The antibody in this study covers a patch of beta strands and neighboring loops on UPF0102 protein I862_03975, from Alphaproteobacteria, including a stretch near the end of the chain. Every structure and every gain or loss described here comes from computer prediction, with nothing measured.

Target sequence, possibly one domain of the protein: MLKSYQYGLRGEELGCEYLRSKGYKILSIRFKTAYGEIDIIACHEDTIIFTEVKARTKLKHYEVLSNKQIKRISQAANYYLAENSINDKDIRFDFILLEGNKVVSHIENAWEYAE

Starting Fv: VH: EVQLQQSGPELVKPGASVKMSCKASGYIFIDYEMHWVKQKPGQGLEWIGYINPFLGNAKYNEKFKGKATLTSDKSSSTAYMELSSLTSEDSAVYYCARGTSFAYWGQGTLVTVSA VL: DIVMTQSPATLSVTPGDRVSLSCRASQSVGKNLHWYRQKSHESPRLLIKYASTLESGIPSRFSGSGSGSDFTLSINSVEPEDVGVYYCQNYYKHRATFGSGTKLEIK

Computed backbone of the complex, before any changes:
Amino acid sequence: MLKSYQYGLRGEELGCEYLRSKGYKILSIRFKTAYGEIDIIACHEDTIIFTEVKARTKLKHYEVLSNKQIKRISQAANYYLAENSINDKDIRFDFILLEGNKVVSHIENAWEYAE
Amino acid sequence: EVQLQQSGPELVKPGASVKMSCKASGYIFIDYEMHWVKQKPGQGLEWIGYINPFLGNAKYNEKFKGKATLTSDKSSSTAYMELSSLTSEDSAVYYCARGTSFAYWGQGTLVTVSA
Amino acid sequence: DIVMTQSPATLSVTPGDRVSLSCRASQSVGKNLHWYRQKSHESPRLLIKYASTLESGIPSRFSGSGSGSDFTLSINSVEPEDVGVYYCQNYYKHRATFGSGTKLEIK
């Protein structure tokens, strides 16, 4: 139990370190709402980037997020934008794949907002 | 070194279809959108749309819906564009470009539609 | 749809001149505006991304400014290799639009 929680934080920390190395500014980590959670929220070049971090255990496991998951993340993103009065910036949804202790892929604009 | 290698020129008849390719190398193919751009001789640049290789979904400029079909093959790191029901208005050079700021472009594929 | 208006359509200059190229968007795009140069018989080349960020490998005589709907590409001292057509382009809300271009010529 404690190991799983600490592993989860480590994955997000690796994602944040990676994004910072690419010049992103981290705005929030594990942003929770009644609708769902966003792993990392960042800013880069006037764009707000909502990022999910997943462990890649096998090559063929980089599967599509379900429509339900996409909708939940989209609702959480709306809540974040409203809570912070952000209405004049572009948004993007990114996906970070981890293998072991390394970021092996950063998929920019991995999915689109869904209602 | 990032490279986008496009297929060779095409001479086709009105009413036919043509499918061209854009093979990516030097980066992780699923990490970026692949965009397509049309340029008629002596004219400006016109955005056609993009394919998201991660999810396999595409977004189109409304003008090109029904004209262009964008696909990709992850295993070969190749994006494809098919143009259908060709007319003389489709004679152009077609570029692929890696998004979101188009830092890398293919060399272009010349399509000539002639009776 | 966002319309990108570039001016002037053609600009004839002498090497060493300072020049400015204008791009106007029909609605605000924030800083989501990029600049390209296309030389004859070549693919476009990214010069400036996000209105003002110089692309790696592009000479420092190029600079960009603006935000919202009015944008400028500046060339501090034009060189003969700068001949070509310059395009502004927005990429905003998953859609891209190019301007009509400005042709830069050497007198």
């Amino acid at each position: 139990m404690l190991k799983s929680y600490q592993y989860g934080l480590r994955g997000e920390e690796l994602g944040c370190e990676y994004l910072r190395s690419k010049g992103y500014k981290i705005l929030s980590i594990r942003f929770k709402t009644a609708y769902g959670e966003i792993d990392i929220i960042a800013c880069h070049e006037d764009t707000i980037i909502f990022t999910e971090v997943k462990a890649r255990t096998k090559l063929k496991h980089y599967e599509v997020l379900s429509n339900k998951q996409i909708k939940r993340i989209s609702q959480a993103a709306n809540y974040y934008l409203a809570e912070n009065s952000i209405n004049d910036k572009d948004i993007r949804f990114d996906f970070i794949l981890l293998e072991g202790n390394k970021v092996v892929s950063h998929i920019e604009n991995a999915w689109e907002y869904a209602e | 070194e990032v490279q986008l290698q496009q297929s060779g020129p095409e001479l086709v008849k009105p009413g036919a279809s043509v499918k061209m390719s854009c093979k990516a190398s030097g980066y992780i193919f699923i990490d970026y959108e692949m965009h397509w751009v049309k340029q008629k001789p002596g004219q400006g640049l016109e955005w056609i749309g993009y394919i998201n290789p991660f999810l396999g979904n595409a977004k189109y400029n409304e003008k090109f819906k029904g004209k262009a079909t964008l696909t990709s093959d992850k295993s070969s790191s190749t994006a494809y564009m098919e143009l259908s029901s060709l007319t003389s208005e489709d004679s152009a050079v077609y570029y692929c470009a890696r998004g979101t700021s188009f830092a890398y472009w293919g060399q272009g594929t010349l399509v000539t539609v002639s009776a | 749809d966002i319309v990108m208006t570039q001016s002037p359509a053609t600009l004839s200059v002498t090497p060493g001149d300072r020049v400015s190229l204008s791009c106007r968007a029909s609605q605000s795009v924030g800083k989501n505006l990029h600049w390209y140069r296309q030389k004859s018989h070549e693919s476009p080349r990214l010069l400036i991304k996000y209105a003002s960020t110089l692309e790696s490998g592009i000479p420092s005589r190029f600079s960009g400014s603006g935000s919202g709907s009015d944008f400028t590409l500046s060339i501090n001292s034009v060189e003969p290799e700068d001949v070509g057509v310059y395009y502004c382009q927005n990429y905003y809300k998953h859609r891209a639009t190019f301007g009509s271009g400005t042709k830069l010529e050497i007198k």

Numbering runs sequentially along each chain. Antibody residues are marked VH or VL, and unmarked residues belong to the target. At the start, VH lies along Ser105 to Glu112, while VL reaches Glu45, Asp46, Asp90, Asn109 and Glu112. Each candidate is built on and compared with the template, the best design so far.

## Candidate 1

Q: What does VL p.His94Arg do in CDR-L3?

A: It is expected to enhance affinity greatly. Histidine hydrogen-bonds to Asn109 and rests against Glu112. Arginine keeps both contacts, packs against Asn109, and adds a hydrogen bond to the Trp111 backbone and a salt bridge with Glu112. Its reach and positive charge probably suit this acidic loop. This becomes the template.

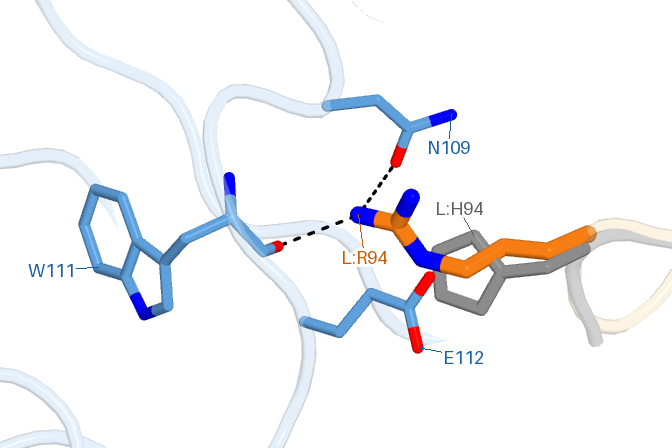
VL p.His94Arg beside Asn109, Trp111 and Glu112, with the old side chain in gray, the new one in orange and target residues in blue. Dashes in these pictures mark polar contacts in a single prediction; a bond that most other predictions lack is treated as absent in the text.

## Candidate 2

Q: How do VH p.Ile30Tyr and p.Asn52Lys fare together?

A: Computed binding goes down sharply. In the template, VH Ile30 lies against Ile107, and VH Asn52 hydrogen-bonds to the backbone of Asn109 and Ala110. The candidate cannot be placed reliably on the target. Both replacements are larger, so crowding at either site is plausible.

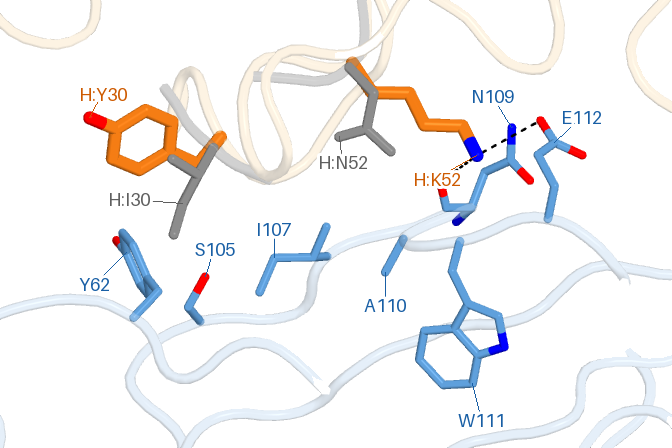
VH p.Ile30Tyr and p.Asn52Lys near Ile107, Asn109 and Ala110.

## Candidate 3

Q: What about VH p.Asp31Asn with p.Tyr32His in CDR-H1?

A: The pair is expected to hurt. VH Asn31 keeps the aspartate's contact with His106 and its backbone-to-backbone hydrogen bond with Glu108, but loses the hydrogen bond to Ser105. VH His32 only grazes Glu108, where tyrosine packs against it. Either loss could contribute.

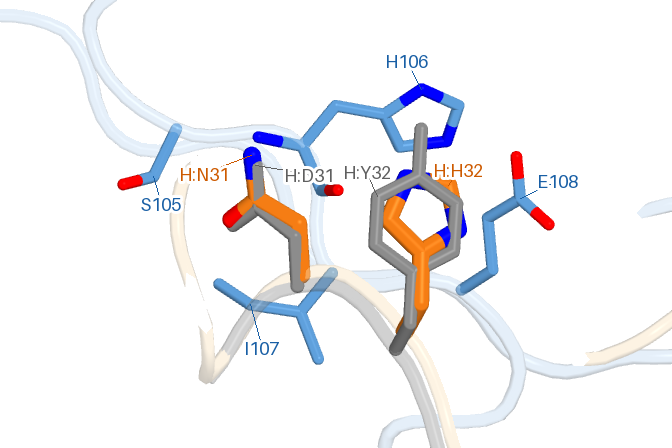
VH p.Asp31Asn and p.Tyr32His beside Ser105, His106 and Glu108.

## Candidate 4

Q: What happens with VH p.Thr100Asn in CDR-H3?

A: The modelled interaction gets much weaker. Threonine makes little contact with Glu108 and Asn109, whereas asparagine hydrogen-bonds to both. Meanwhile, VH Asn52 loses its bond to the Ala110 backbone. These contacts do not explain so large a drop, and they show that new hydrogen bonds guarantee nothing.

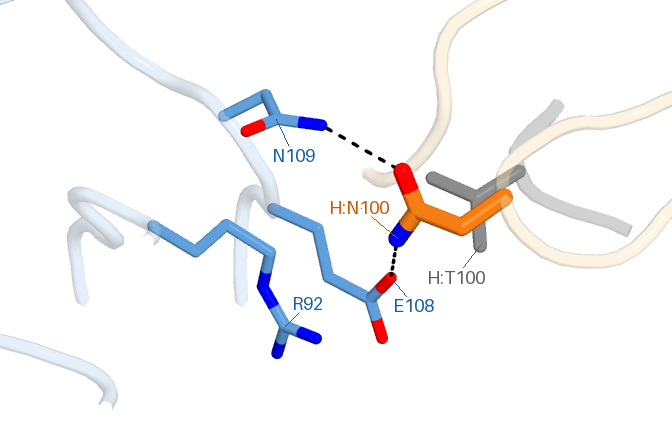
VH p.Thr100Asn beside Arg92, Glu108 and Asn109.

## Candidate 5

Q: What comes of combining VH p.Asp31Ser with VL p.Tyr50Ile and p.Tyr92Arg?

A: The combination is predicted to be harmful. VH Ser31 bonds to the His106 backbone but gives up Ser105, and VL Ile50 still rests on Glu45. VL Arg92 trades packing on Asp90 for a salt bridge with it and a hydrogen bond to the Asp88 backbone.

Elsewhere, VL Lys49 pairs with Glu45, but VH Phe54 leaves Phe95, VH Asn52 releases Ala110, and VH Lys59 loses its salt bridge with Glu112. The losses in VH may outweigh the gains in VL.

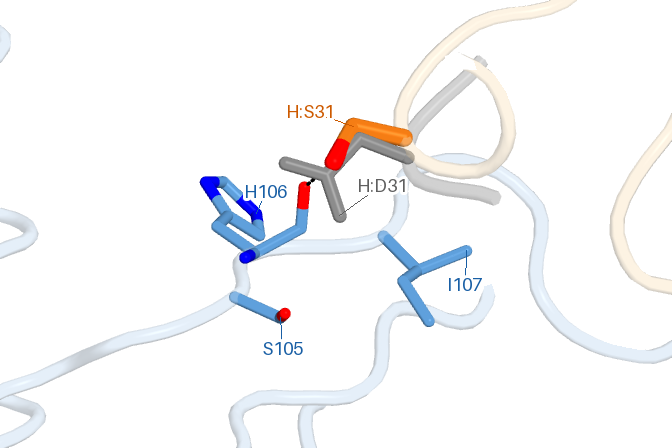
VH p.Asp31Ser beside Ser105, His106 and Ile107.

## Candidate 6

Q: What is the effect of VH p.Asn52Gly in CDR-H2?

A: It is predicted to be harmless, with no clear gain either. The hydrogen bonds to the Asn109 and Ala110 backbone disappear, and glycine makes no lasting contact. Those bonds apparently contribute little overall, and the template keeps its asparagine.

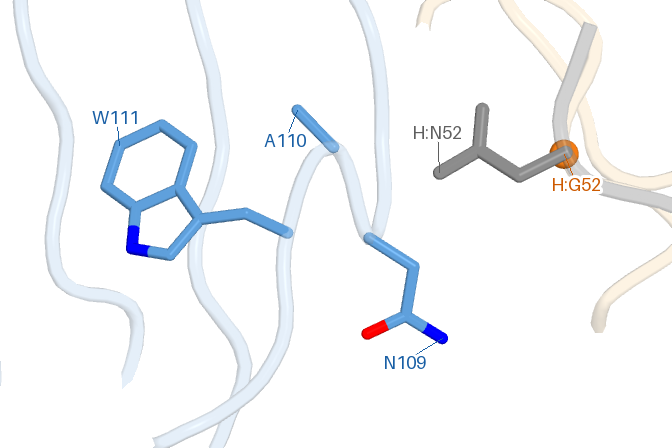
VH p.Asn52Gly beside Asn109, Ala110 and Trp111.

## Candidate 7

Q: How does the Fv respond to VH p.Ile28Leu and p.Asn52Tyr plus VL p.Arg94Gln?

A: The set is expected to reduce affinity greatly, and no dependable binding position emerges. In the template, VH Ile28 only brushes Val104 and Ser105, so the other sites are likelier causes. Tyrosine puts a bulky ring where VH Asn52 meets the target backbone, and neutral glutamine cannot replace the salt bridge from VL Arg94 to Glu112.

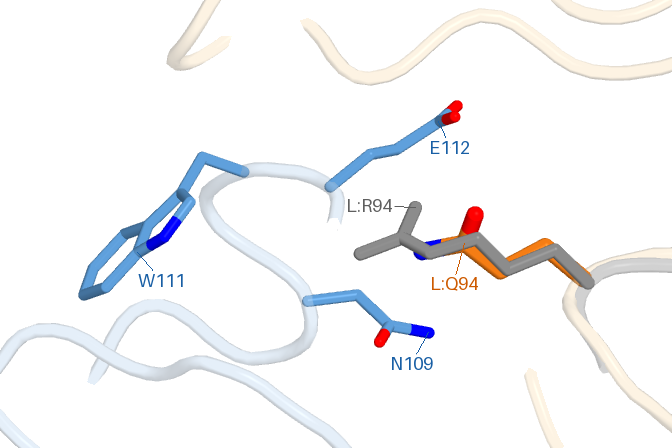
VL p.Arg94Gln near Asn109, Trp111 and Glu112, with the variant laid onto the template's pose.

## Candidate 8

Q: Where do VH p.Asn57Gln and VL p.Lys31Gly lead?

A: Computed binding goes down. The slight contact from VH Asn57 to Glu112 vanishes with glutamine. VL Lys31 only skims Asp46, while glycine hydrogen-bonds to it through the backbone. Removing a positive charge near an acidic loop may cost something, but the contacts give no clear explanation.

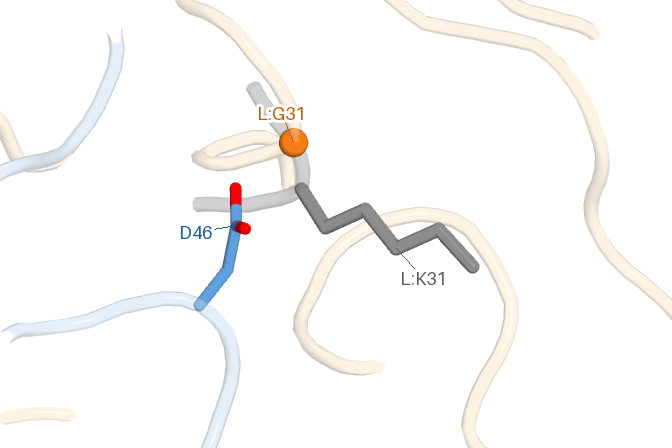
VL p.Lys31Gly beside Asp46.

## Candidate 9

Q: What follows from VH p.Asp31Gly with VL p.Tyr91Trp and p.Tyr92Arg?

A: Together they are expected to hurt badly, and the model finds no convincing complex. The substitutions remove the VH side chain that bonds to Ser105, the VL tyrosine that bonds to Asn109, and the VL ring that lies on Asp90. Their individual costs cannot be separated.

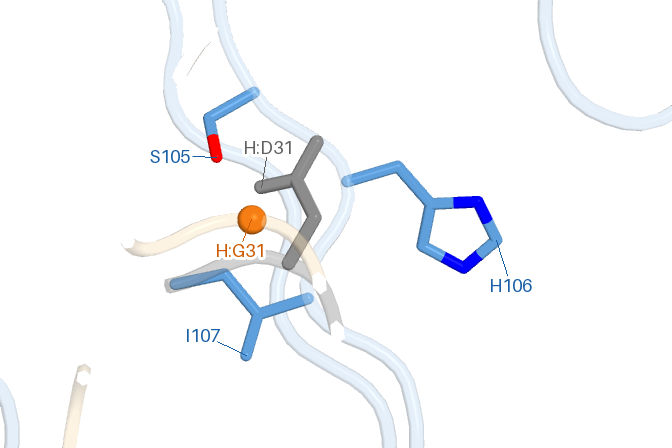
VH p.Asp31Gly near Ser105, His106 and Ile107.

## Candidate 10

Q: What if VH p.Asp31Gln and p.Asn57Lys accompany VL p.Arg94Gln?

A: The modelled interaction gets far weaker. VH Gln31 preserves the hydrogen bonds to Ser105 and Glu108, and VH Lys57 swaps a faint contact with Glu112 for one with Asn67. VL Gln94 holds only Asn109, losing Trp111 and Glu112, while VH Ile30 slips off Ile107. Given candidate 1, the missing arginine is the leading suspect.

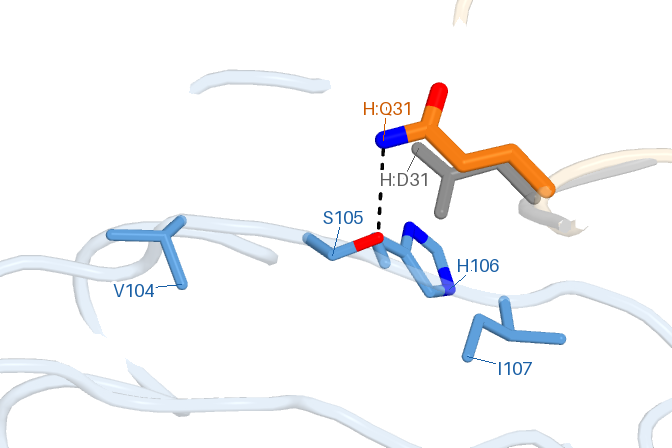
VH p.Asp31Gln beside Val104, Ser105, His106 and Ile107.

## Candidate 11

Q: What do VH p.Tyr32Asn and VL p.Tyr50Ser change?

A: Computed binding stays about level, so the template stands. The smaller side chains hardly reach Glu108 and Glu45, where the respective tyrosines pack. However, VL Lys31 now packs against Asp46 and bonds to it through the backbone, and VL Lys49 forms a salt bridge with Glu45. Either the rings matter little or these contacts compensate.

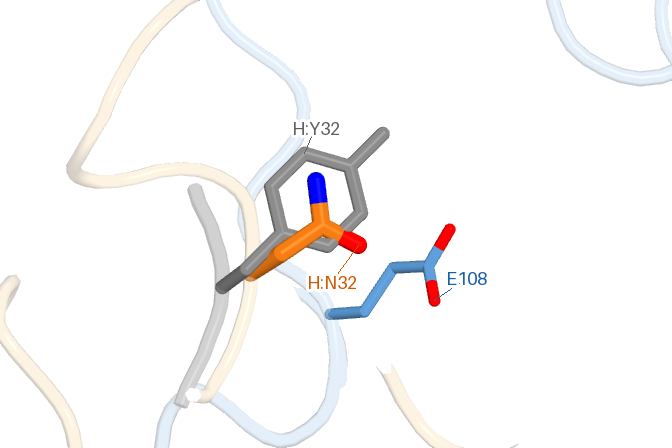
VH p.Tyr32Asn beside Glu108.

## Candidate 12

Q: How does VH p.Leu55Gly affect CDR-H2?

A: It is expected to reduce affinity. Leucine packs against Trp111, while glycine has no side chain to offer, and VH Ile30 also loses touch with Ile107. The likely cost is lost hydrophobic contact, perhaps compounded by a more flexible loop.

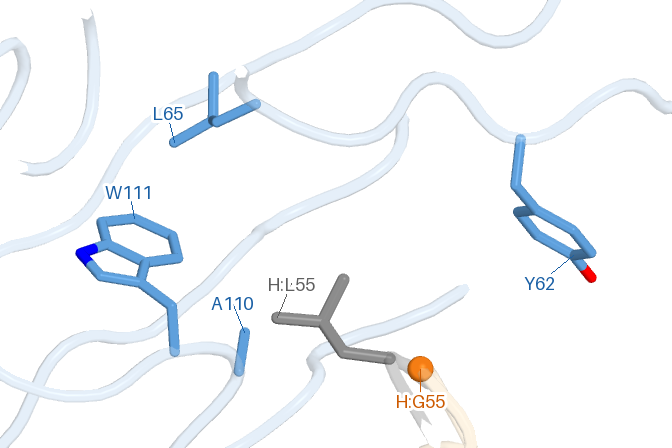
VH p.Leu55Gly near Ala110 and Trp111.

## Candidate 13

Q: What is the result of VL p.Asn32Met in CDR-L1?

A: It is predicted to be very harmful. Asparagine sits just within reach of Glu45 and Thr47, and with methionine the Fv has no trustworthy placement. A nonpolar side chain may fit poorly beside this polar loop, though such light contacts do not account for the size of the effect.

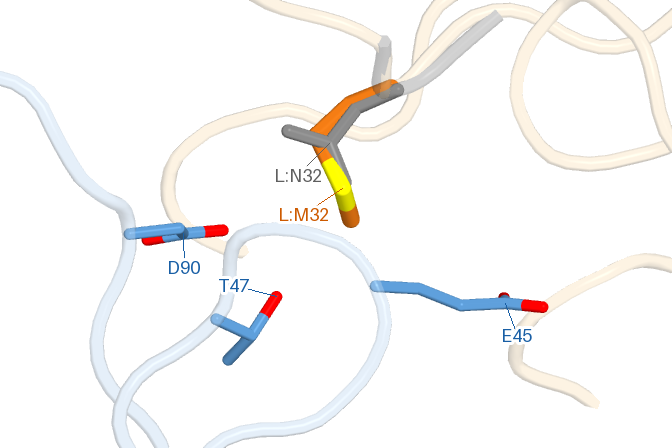
VL p.Asn32Met near Glu45, Thr47 and Asp90.

## Candidate 14

Q: How do VH p.Asp31Gln, p.Tyr50Lys and p.Thr100Ser perform as a group?

A: Computed binding goes down steeply, and the arrangement of the complex becomes uncertain. In the template, VH Asp31 bonds to Ser105, VH Tyr50 bonds to Glu112, and VH Thr100 lightly touches Glu108 and Asn109. Lysine could in principle pair with Glu112, but a complementary charge is evidently not enough in this combination.

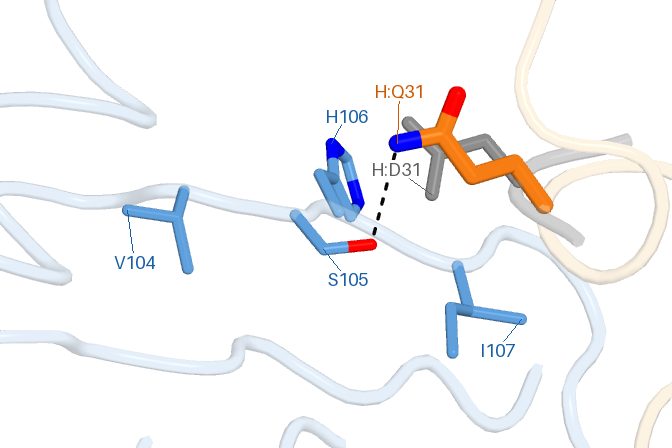
VH p.Asp31Gln near Val104, Ser105, His106 and Ile107.

## Candidate 15

Q: What happens when VH p.Glu33Leu and p.Thr100Asn join VL p.Gly30Leu?

A: The trio is expected to help, and it becomes the template. VH Leu33 gives up glutamate's hydrogen bond to Asn109 but still packs there, while VH Asn100 bonds to Glu108 and Asn109. VL Leu30 lies against Asp88 and Lys89, where glycine only brushes Asp46. VH Asp31 also gains contact with Ile107, and VL Lys49 pairs with Glu45.

Alone, VH p.Thr100Asn is predicted to be very harmful, so context matters. Removing VH Glu33 may ease charge repulsion with Glu108 or free Asn109 for a new partner. Alternatively, the added VL packing may drive the gain.

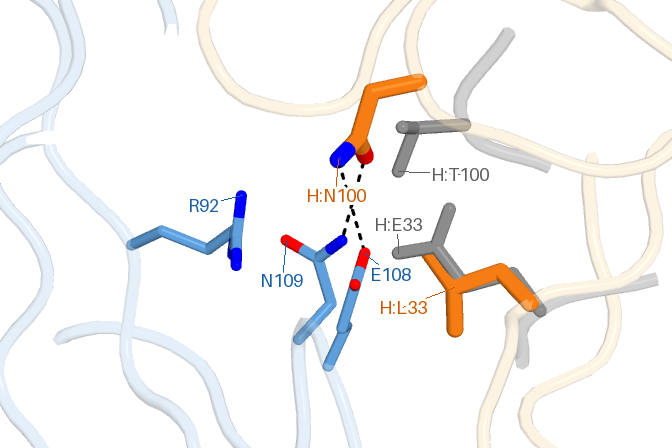
VH p.Thr100Asn and p.Glu33Leu beside Arg92, Glu108 and Asn109.

## Candidate 16

Q: What do VH p.Asn57Ile and VL p.Tyr92Phe do on this template?

A: The modelled interaction gets stronger, and both are carried forward. Neither residue at VH 57 holds a stable contact. VL Phe92 keeps the ring against Asp90 and adds Lys89, perhaps favoring the nonpolar part of that lysine, and VH Leu55 gains contact with Ala110.

The gain comes even though VH Tyr50 loses its hydrogen bond to Glu112, VH Asn100 loses its bond to Asn109, and VL Arg94 stops packing on Glu112. Better packing may offset these losses, but neither substitution is tested alone.

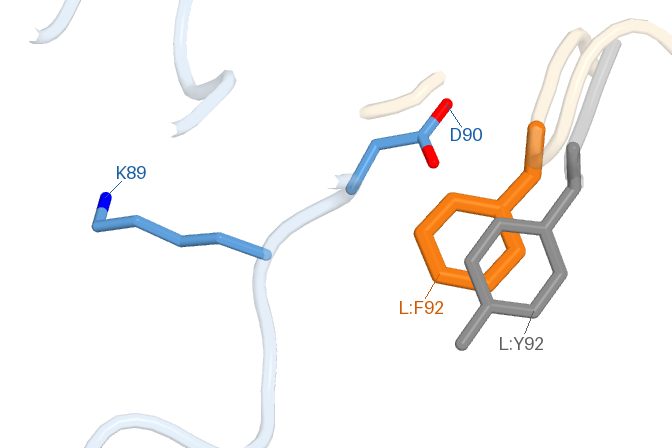
VL p.Tyr92Phe beside Lys89 and Asp90.

## Candidate 17

Q: What about VH p.Ser101Thr with VL p.Asn32Lys?

A: The pair is predicted to be neutral and is not kept. VH 101 has no persistent contact either way. VL Lys32 packs against Asp46 and hydrogen-bonds to Thr47, which asparagine does not, but VL Leu30 leaves Asp88 and the salt bridge from VL Lys49 to Glu45 breaks. Lysine's tolerance suggests that methionine's problem is more than length, although the templates differ.

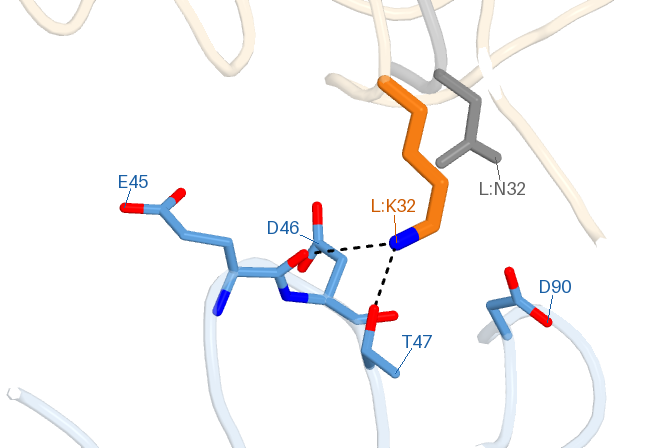
VL p.Asn32Lys beside Glu45, Asp46, Thr47 and Asp90.

## Candidate 18

Q: What is the outcome of VH p.Leu55Ile and p.Asn100Met with VL p.Phe92Asn?

A: They are expected to reduce affinity severely, leaving no reliable model of the complex. The set reshapes the VH leucine on Ala110, puts a nonpolar residue near the charged Arg92 and Glu108, and removes the VL ring from Lys89 and Asp90. Any of these could be responsible.

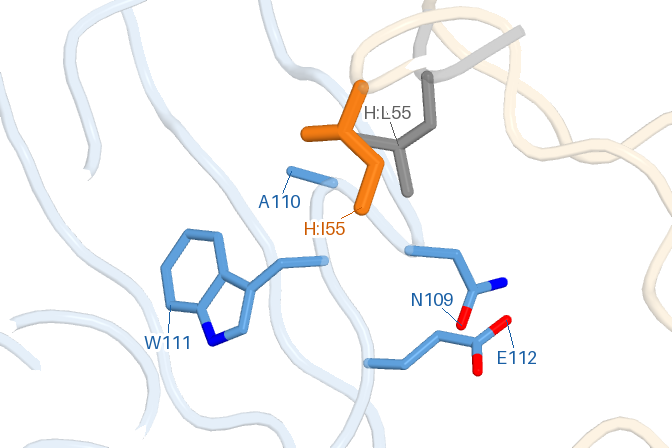
VH p.Leu55Ile near Asn109, Ala110, Trp111 and Glu112.

## The design and its target

The best design overall is candidate 16: VH: EVQLQQSGPELVKPGASVKMSCKASGYIFIDYLMHWVKQKPGQGLEWIGYINPFLGIAKYNEKFKGKATLTSDKSSSTAYMELSSLTSEDSAVYYCARGNSFAYWGQGTLVTVSA VL: DIVMTQSPATLSVTPGDRVSLSCRASQSVLKNLHWYRQKSHESPRLLIKYASTLESGIPSRFSGSGSGSDFTLSINSVEPEDVGVYYCQNYFKRRATFGSGTKLEIK

It carries VH p.Glu33Leu, p.Asn57Ile and p.Thr100Asn, with VL p.Gly30Leu, p.Tyr92Phe and p.His94Arg. Its interface is confidently modelled, and its predicted binding is far stronger than that of the starting Fv.

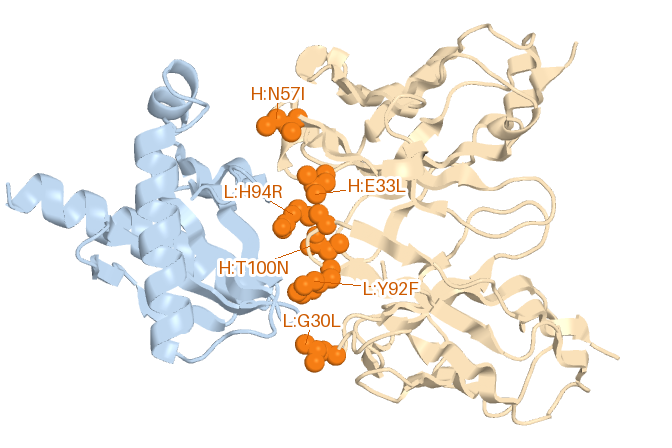
The final complex, with the target in pale blue, the binder in pale orange and side chains that differ from the start as orange spheres.

Most clearly, the predictions favor arginine at VL 94. Its partners vary: it first engages Asn109, Trp111 and Glu112, but in the final model it forms a salt bridge with Asp90 and bonds to the Ile91 backbone. Lysines at VH 59 and VL 49 meet other acidic residues, Glu112 and Glu45.

They also favor nonpolar cover for Phe95, Ile107 and Ala110, supplied by VH Ile30, Phe54 and Leu55. Beside these, VH Asp31 holds Ser105 and the Glu108 backbone; every candidate replacing it fares worse, though always with other substitutions. Leucine at VL 30 and phenylalanine at VL 92 cover the Asp88 to Asp90 loop, and VH Leu33 rests on Asn109, with support only from combinations.

The predictions argue against glycine at VH 55, methionine at VL 32, and VH Asn100 without its companion substitutions. Less directly, they disfavor glutamine at VL 94 and large residues at VH 52, where even glycine is tolerated. Overall, they favor positive charge placed by the target's acidic residues and well-fitted packing, while extra hydrogen bonds alone are a poor guide.